# Side-chain changes in a nanobody designed against a CRM domain-containing protein

The target was a CRM domain-containing protein from Gammaproteobacteria.

Target sequence: MALEDRQKRALKAQAHALKPVVIIGHKGLHPNLIDEIRSALDHHELIKVKVPGGKDTMMQMIEEILTATGAELIQRIGGIATIYLQNPKRNRADQT

Starting nanobody, numbered sequentially rather than by an antibody scheme: QVQLVESGGGSVQAGGSLRLSCAASGSTSNIRSMGWFRQAPGKEREGVAALKTSGSFKYYANSVKGRFTVSLDNAKNTVYLQMNSLKPEDTALYYCAALTSTVDDDDGDTLKKYWGQGTQVTVSA

Co-folded model of the target and the binder:
Amino acid sequence: MALEDRQKRALKAQAHALKPVVIIGHKGLHPNLIDEIRSALDHHELIKVKVPGGKDTMMQMIEEILTATGAELIQRIGGIATIYLQNPKRNRADQT
Amino acid sequence: QVQLVESGGGSVQAGGSLRLSCAASGSTSNIRSMGWFRQAPGKEREGVAALKTSGSFKYYANSVKGRFTVSLDNAKNTVYLQMNSLKPEDTALYYCAALTSTVDDDDGDTLKKYWGQGTQVTVSA
């Protein structure tokens, strides 16, 4: 199910104070980095990822991240992508 | 807007095979990627296999490499997951997901994710 508009707006507001938890360097998006992003999403659900390069390279990396992780893109401002992946286990047991 | 319908789930003994299908309908020309995710009770949701419709990118989780194959029929807007050498640990609810673009040439603020309802796969020892 896709996120509702009100959920997306709330997530954007929550993201305002966040700092990037994953920074993609000049080596690009390698498999270990996808695992790191997945782990961060499992732990936090809502994260910022710093993505390098010009617009075309940045967008290709964002698409690959979303494709591999299943996350949704909440917002992109410059090289910072805010992505969200709901964790039902966390929503049931540990929502903080 | 995209709707996703999974099929092909069921019960099988360890070592067996199943093939999952996920048909997309609606605004399918906007689909950038499709893939499969799973969640077992008490476990975190994980990506299983996914690919971009362009063919430029495929992803497999380490736990399924060599056993599962993801494929796409662009003409039918249908993604498949061939699951071979199934293990009890593959037991999960399997979800289809699609990544879509809702406007042309924008910064990616328009990338949206759609999910299916899920199909149960149960692998008995």

All structures and binding outcomes described here were computed, and none was measured.

## The CDR loops and the target helix

The first trial, F57V, shortened a CDR2 side chain that rested against Glu64 and Thr67 on a target helix. The modelled interaction got weaker. Valine made no lasting contact and the nanobody shifted, bringing its Tyr59 against target Thr67 and its Lys113 to the backbone of target Ala71. Valine was probably too short to replace the ring.

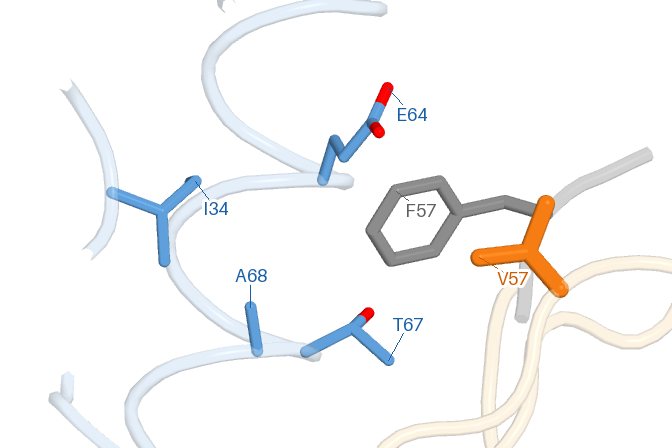
F57V near target Glu64 and Thr67, with the old side chain gray, the new one orange and target residues blue. These views use one predicted model apiece and draw its polar contacts as dashes; the description keeps to bonds found in a majority of the models.

In Y59L+L99Q+D105L, Tyr59 of CDR2 had lain against target Ala68 and Leu99 of CDR3 against target Glu63 and Leu66, while Asp105 had no regular partner. The combination was predicted to be severely damaging. No reliable binding arrangement emerged, perhaps because nonpolar contact was lost at positions 59 and 99.

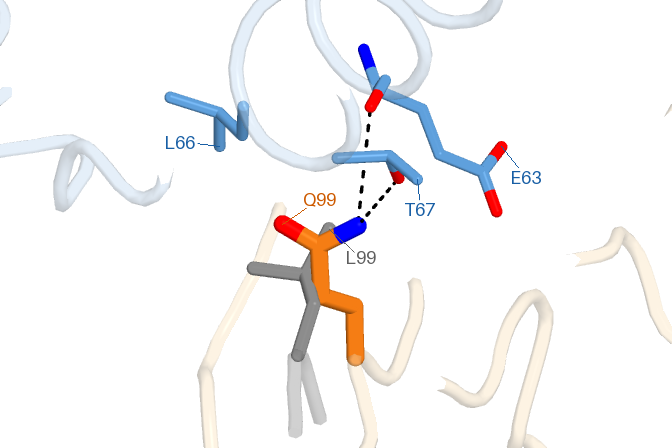
L99Q beside target Glu63, Leu66 and Thr67.

R32H+K52N+G108M replaced Arg32 of CDR1 and Lys52 of CDR2, both salt-bridged to target Glu63, and a CDR3 glycine without stable contacts. Modelled binding became much weaker, and the nanobody could not be placed with confidence. Removing positive charge opposite an acidic surface was a plausible cause.

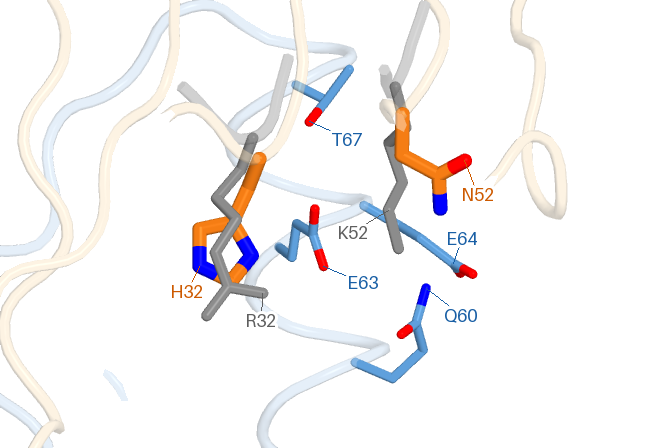
K52N and R32H with target Gln60, Glu63 and Glu64.

K112Y changed a CDR3 lysine that had no persistent contact with the target. It was predicted to be highly damaging and left the position of the nanobody uncertain. The contacts did not explain this.

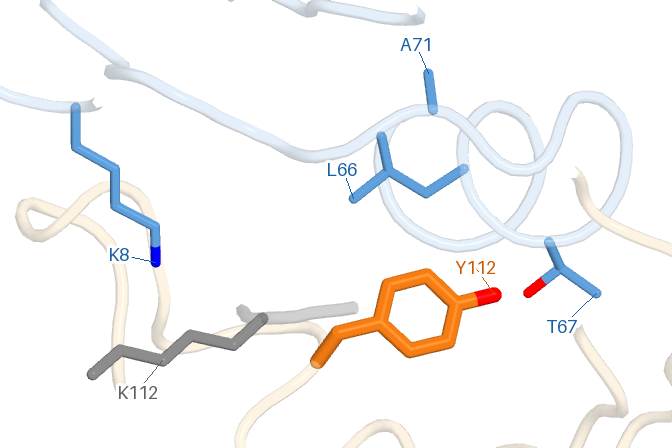
K112Y with target Lys8, Leu66 and Ala71.

Y59M+D107W+K112E altered that lysine, the tyrosine on target Ala68, and Asp107 of CDR3, which had a backbone hydrogen bond with target Arg76. The result was a weaker modelled interaction. Yet the binder's Met59 still met Ala68, Trp107 kept the hydrogen bond and reached target Ile77, and Glu112 paired with target Lys8. These added contacts left the decline unexplained.

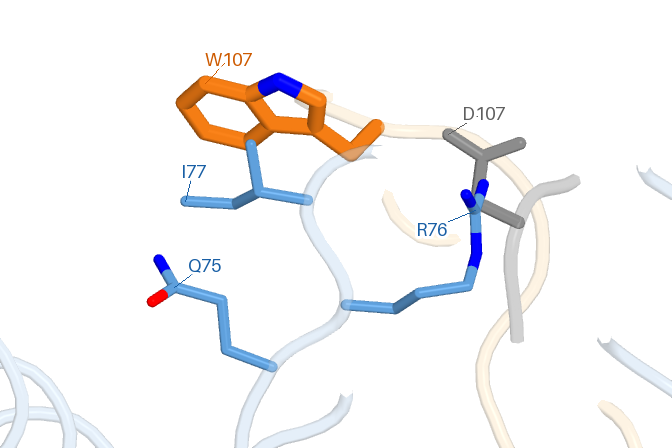
D107W near target Arg76 and Ile77, with the old binder laid onto the new pose.

Ser33 of CDR1, the site of S33Q, sat against target Thr67 and hydrogen-bonded to it. The mutation was predicted to be very damaging. No dependable complex was obtained, suggesting too little room for glutamine so close to the helix.

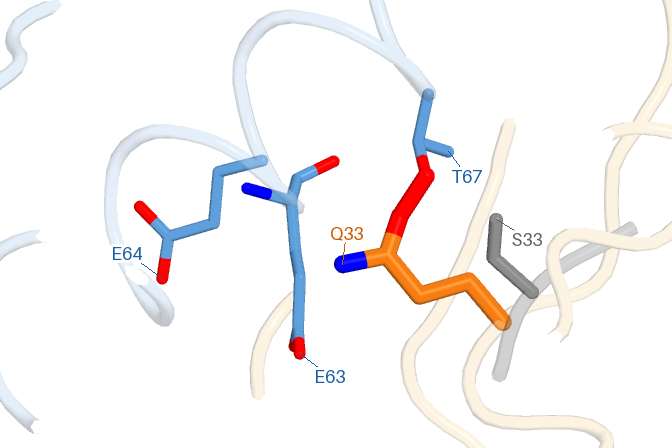
S33Q with target Glu63, Glu64 and Thr67.

L51V trimmed a CDR2 leucine that only grazed target Thr67. It was predicted to be tolerated, without a gain, and the baseline stayed the same. Valine was equally peripheral, which probably explained the result, although the binder's Asp107 gained a salt bridge to target Lys12.

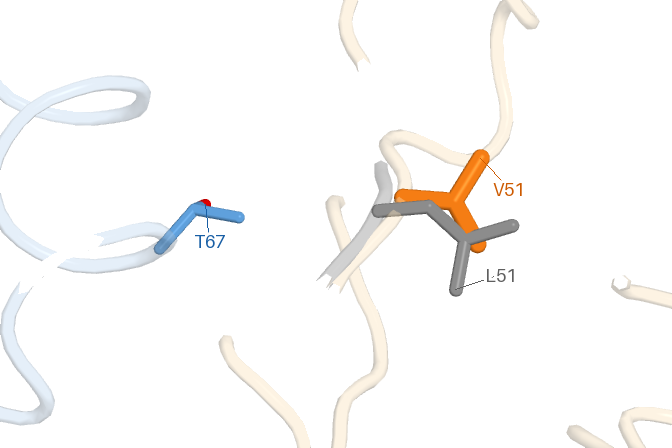
L51V beside target Thr67.

## The end of the helix and its flanks

D105T+G108P+K113D changed CDR3. Asp105 and Gly108 had no steady partners, whereas Lys113 hydrogen-bonded to the backbone of target Leu66 and lay against Gly70, just past the helix. The modelled interaction weakened sharply, with no trustworthy placement. Carbonyl oxygens at a helix's C-terminal end suit a positive hydrogen-bond donor, so aspartate was a likely liability.

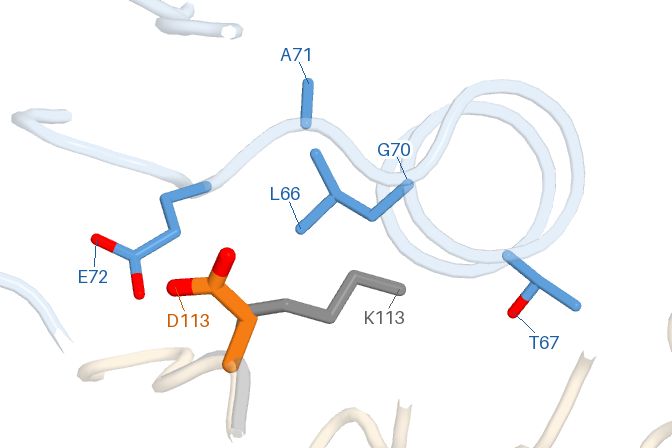
K113D near target Leu66, Gly70 and Ala71, with the variant laid onto the earlier design's pose.

L51Q+Y59E+D109S replaced Tyr59, on target Ala68, along with Leu51 and Asp109, which brushed target Thr67 and Arg76 respectively. This set was predicted to be strongly damaging. The binding mode was unresolved, but glutamate at 59 may have been a poor match for nonpolar Ala68 and the target's nearby Asp35.

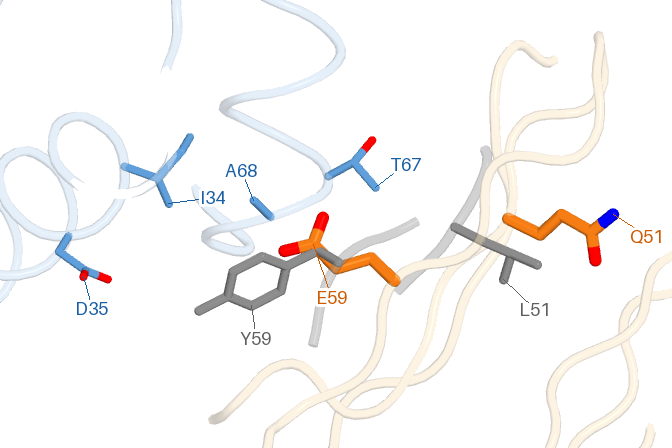
Y59E and L51Q with target Asp35, Thr67 and Ala68.

K113R exchanged the lysine at target Leu66 and Gly70 for arginine. The modelled interaction got stronger, and this design became the baseline. Arg113 hydrogen-bonded to the backbone of target Leu66, Gly70 and Ala71 and rested on Gly70 and Glu72, while the binder's Asp107 paired with target Lys12. The broad guanidinium group probably capped the helix end more fully than lysine's amine.

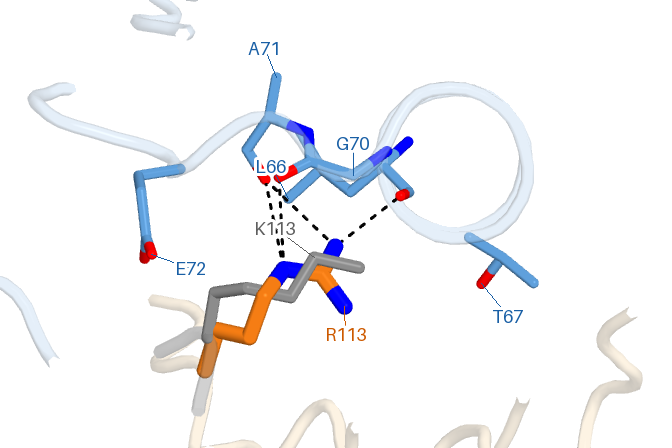
K113R with target Leu66, Gly70, Ala71 and Glu72.

S33G+K52R+L111Y involved the serine on target Thr67, the lysine paired with target Glu63, and Leu111 of CDR3, which covered target Met59, Glu63, Leu66 and Leu73. The set was predicted to be advantageous, and all three mutations joined K113R in the baseline.

Tyr111 covered the same patch and hydrogen-bonded to Glu63. Arg52 lay along target Gln60 and Glu64, forming a salt bridge with the latter, while Gly33 only skimmed Thr67. Elsewhere, the binder's Ala50 reached target Ala68, Phe57 traded Thr67 for target Ile34, Tyr59 hydrogen-bonded to target Asp35, and Arg113 left Glu72. The interface appeared to have settled into a better fit, though no single mutation could be credited.

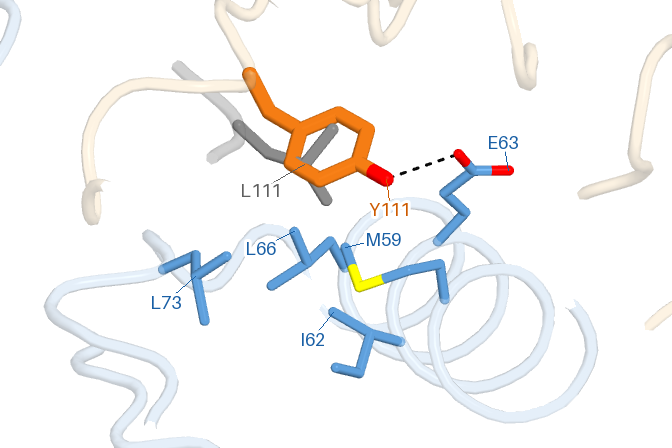
L111Y against target Met59, Glu63, Leu66 and Leu73.

## The aromatic contacts and their neighbors

Before F57Y+Y59K+D107L, Phe57 touched target Ile34 and Glu64, and Tyr59 touched target Ile34 and Ala68 while hydrogen-bonding to Asp35. Asp107 by then had no stable partner. Predicted binding fell steeply. Tyr57 kept only Glu64, and Leu107 grazed target Lys12. Lys59 retained Ile34 and Ala68, reached target Pro31 and formed a salt bridge with Asp35. That charge pair may have been poor compensation for disturbing the aromatic cover over Ile34.

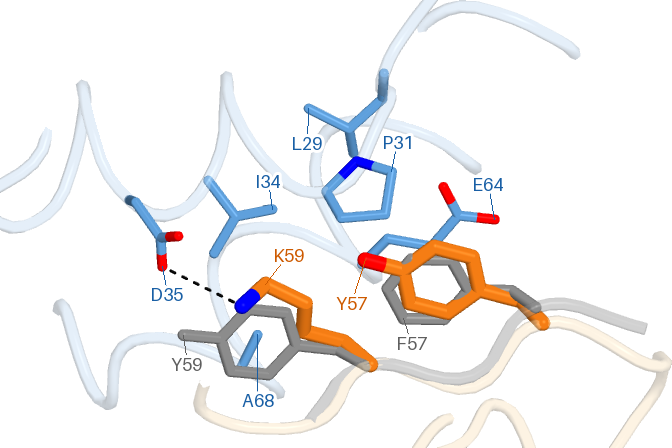
Y59K and F57Y with target Ile34, Asp35, Glu64 and Ala68.

D106T+Y111F+R113S replaced an unengaged CDR3 aspartate, the tyrosine bonded to target Glu63 and the arginine at the helix end. The modelled interaction was weaker. Phe111 kept its patch and added target Ile62 but could not hydrogen-bond, Ser113 had no lasting contact, and Thr106 brushed target Lys55 and Arg76. The binder's Arg52 also lost its salt bridge. These polar losses probably outweighed new framework contacts with target Ala68 and Gly70.

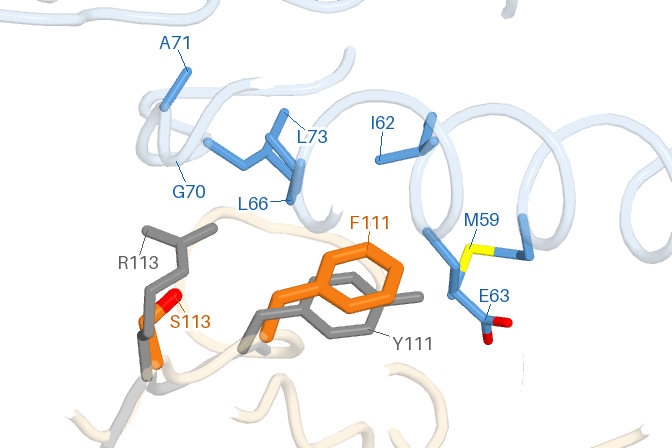
Y111F and R113S with target Ile62, Glu63, Leu66 and Gly70.

G108P placed proline at a CDR3 position with no consistent target contact. The mutation was predicted to be tolerated but was not carried forward. Proline likewise made no steady contact, suggesting that it had not driven the decline with D105T+G108P+K113D, although the baseline had since changed.

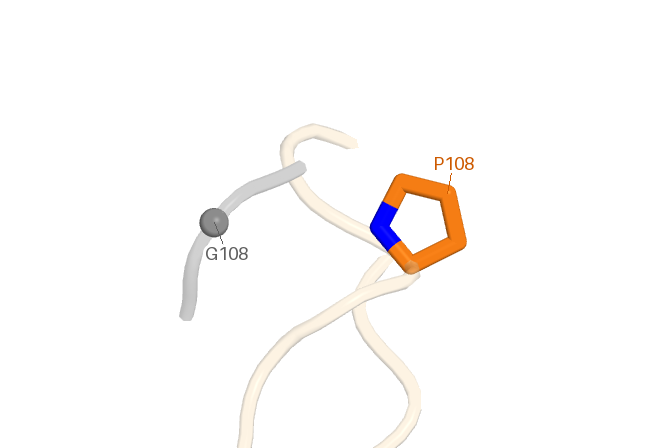
G108P with the old binder laid onto the new pose and no target residue close enough to draw.

Y59V+D106G+R113N removed the tyrosine spanning target Ile34, Asp35 and Ala68, the unpartnered Asp106, and the arginine bonded to the target backbone. The modelled interaction got much weaker. Val59 kept only Ile34, Asn113 scarcely reached Gly70 and Ala71, and Gly106 grazed target Met59 and Arg76. Valine and asparagine were probably too short to maintain the hydrogen bonds.

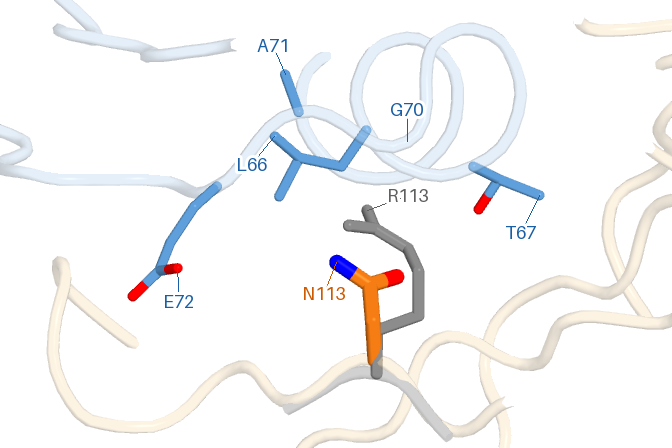
R113N with target Leu66, Gly70 and Ala71.

F57H+G108D+Y111I changed the ring on target Ile34 and Glu64, the contact-free Gly108, and the ring over target Met59, Glu63, Leu66 and Leu73. Together they were predicted to be severely damaging. His57 hardly met Glu64, Ile111 retained only Leu66, and Asp108 brushed target Leu73 and Arg76. The binder's Ser101 gained a hydrogen bond to Glu63, apparently too little to offset the lost nonpolar contact.

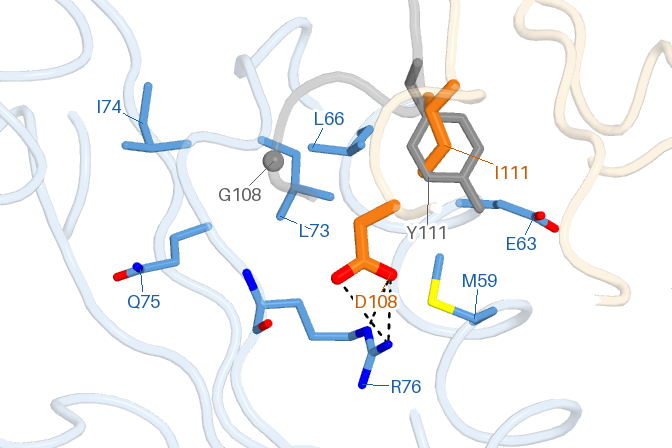
Y111I and G108D with target Met59, Leu66, Leu73 and Arg76.

R32Y+R52Y+R113G replaced the arginines that lay against target Glu63, paired with target Glu64 and capped the helix, respectively. Modelled binding was far weaker, and no credible complex was found. Lost positive charge and hydrogen bonding were likely causes, though the individual effects could not be separated.

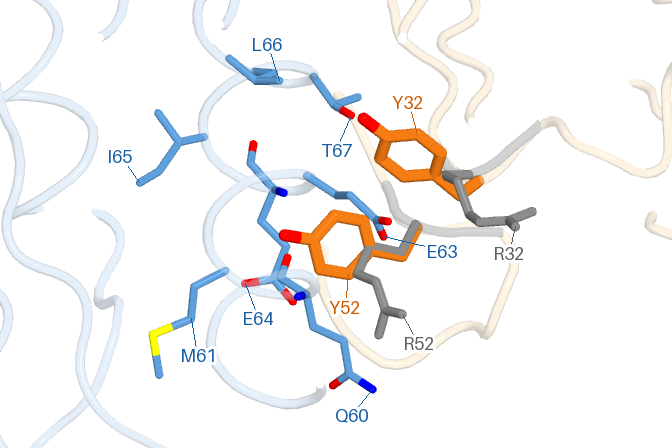
R52Y and R32Y near target Gln60, Glu63 and Glu64, with the variant laid onto the earlier design's pose.

## The interface as a whole

The best design carried S33G+K52R+L111Y+K113R. Its modelled interaction was much stronger than that of the starting nanobody, and its interface was predicted with confidence.

Final sequence: QVQLVESGGGSVQAGGSLRLSCAASGSTSNIRGMGWFRQAPGKEREGVAALRTSGSFKYYANSVKGRFTVSLDNAKNTVYLQMNSLKPEDTALYYCAALTSTVDDDDGDTYKRYWGQGTQVTVSA

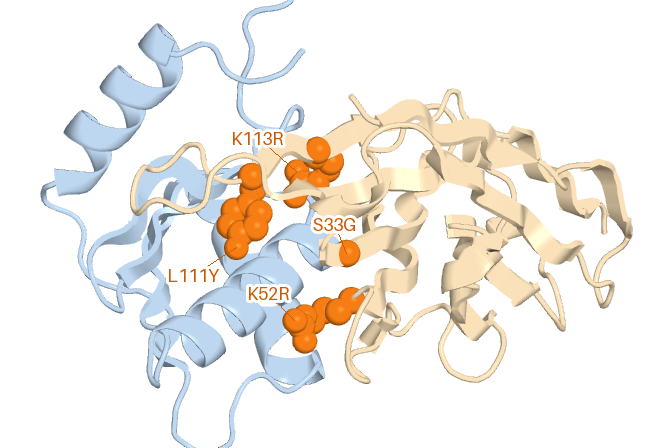
The final complex, with the target pale blue, the binder pale orange and side chains that differ from the start as orange spheres.

The predictions favored a binder that covered the target helix from Met59 to Thr69 and capped its end. Arginine at binder position 113 had the most direct support, donating hydrogen bonds to the backbone of target Leu66, Gly70 and Ala71. Phe57 and Tyr59 supplied rings around target Ile34, with the tyrosine also meeting Asp35 and Ala68. With support only from combined mutations, the predictions also favored Tyr111 and Leu99 over target Leu66 and Glu63, and arginines at 32 and 52 facing target Glu63 and Glu64. Position 33, beside target Thr67, appeared to need a small residue.

They argued against bulk at 33, valine at 57, tyrosine at 112, short or acidic residues at 113, and combinations that removed the positive charges or the ring at 59. Val51 and Pro108 were tolerated without benefit, and an extra peripheral salt bridge did not by itself ensure stronger predicted binding.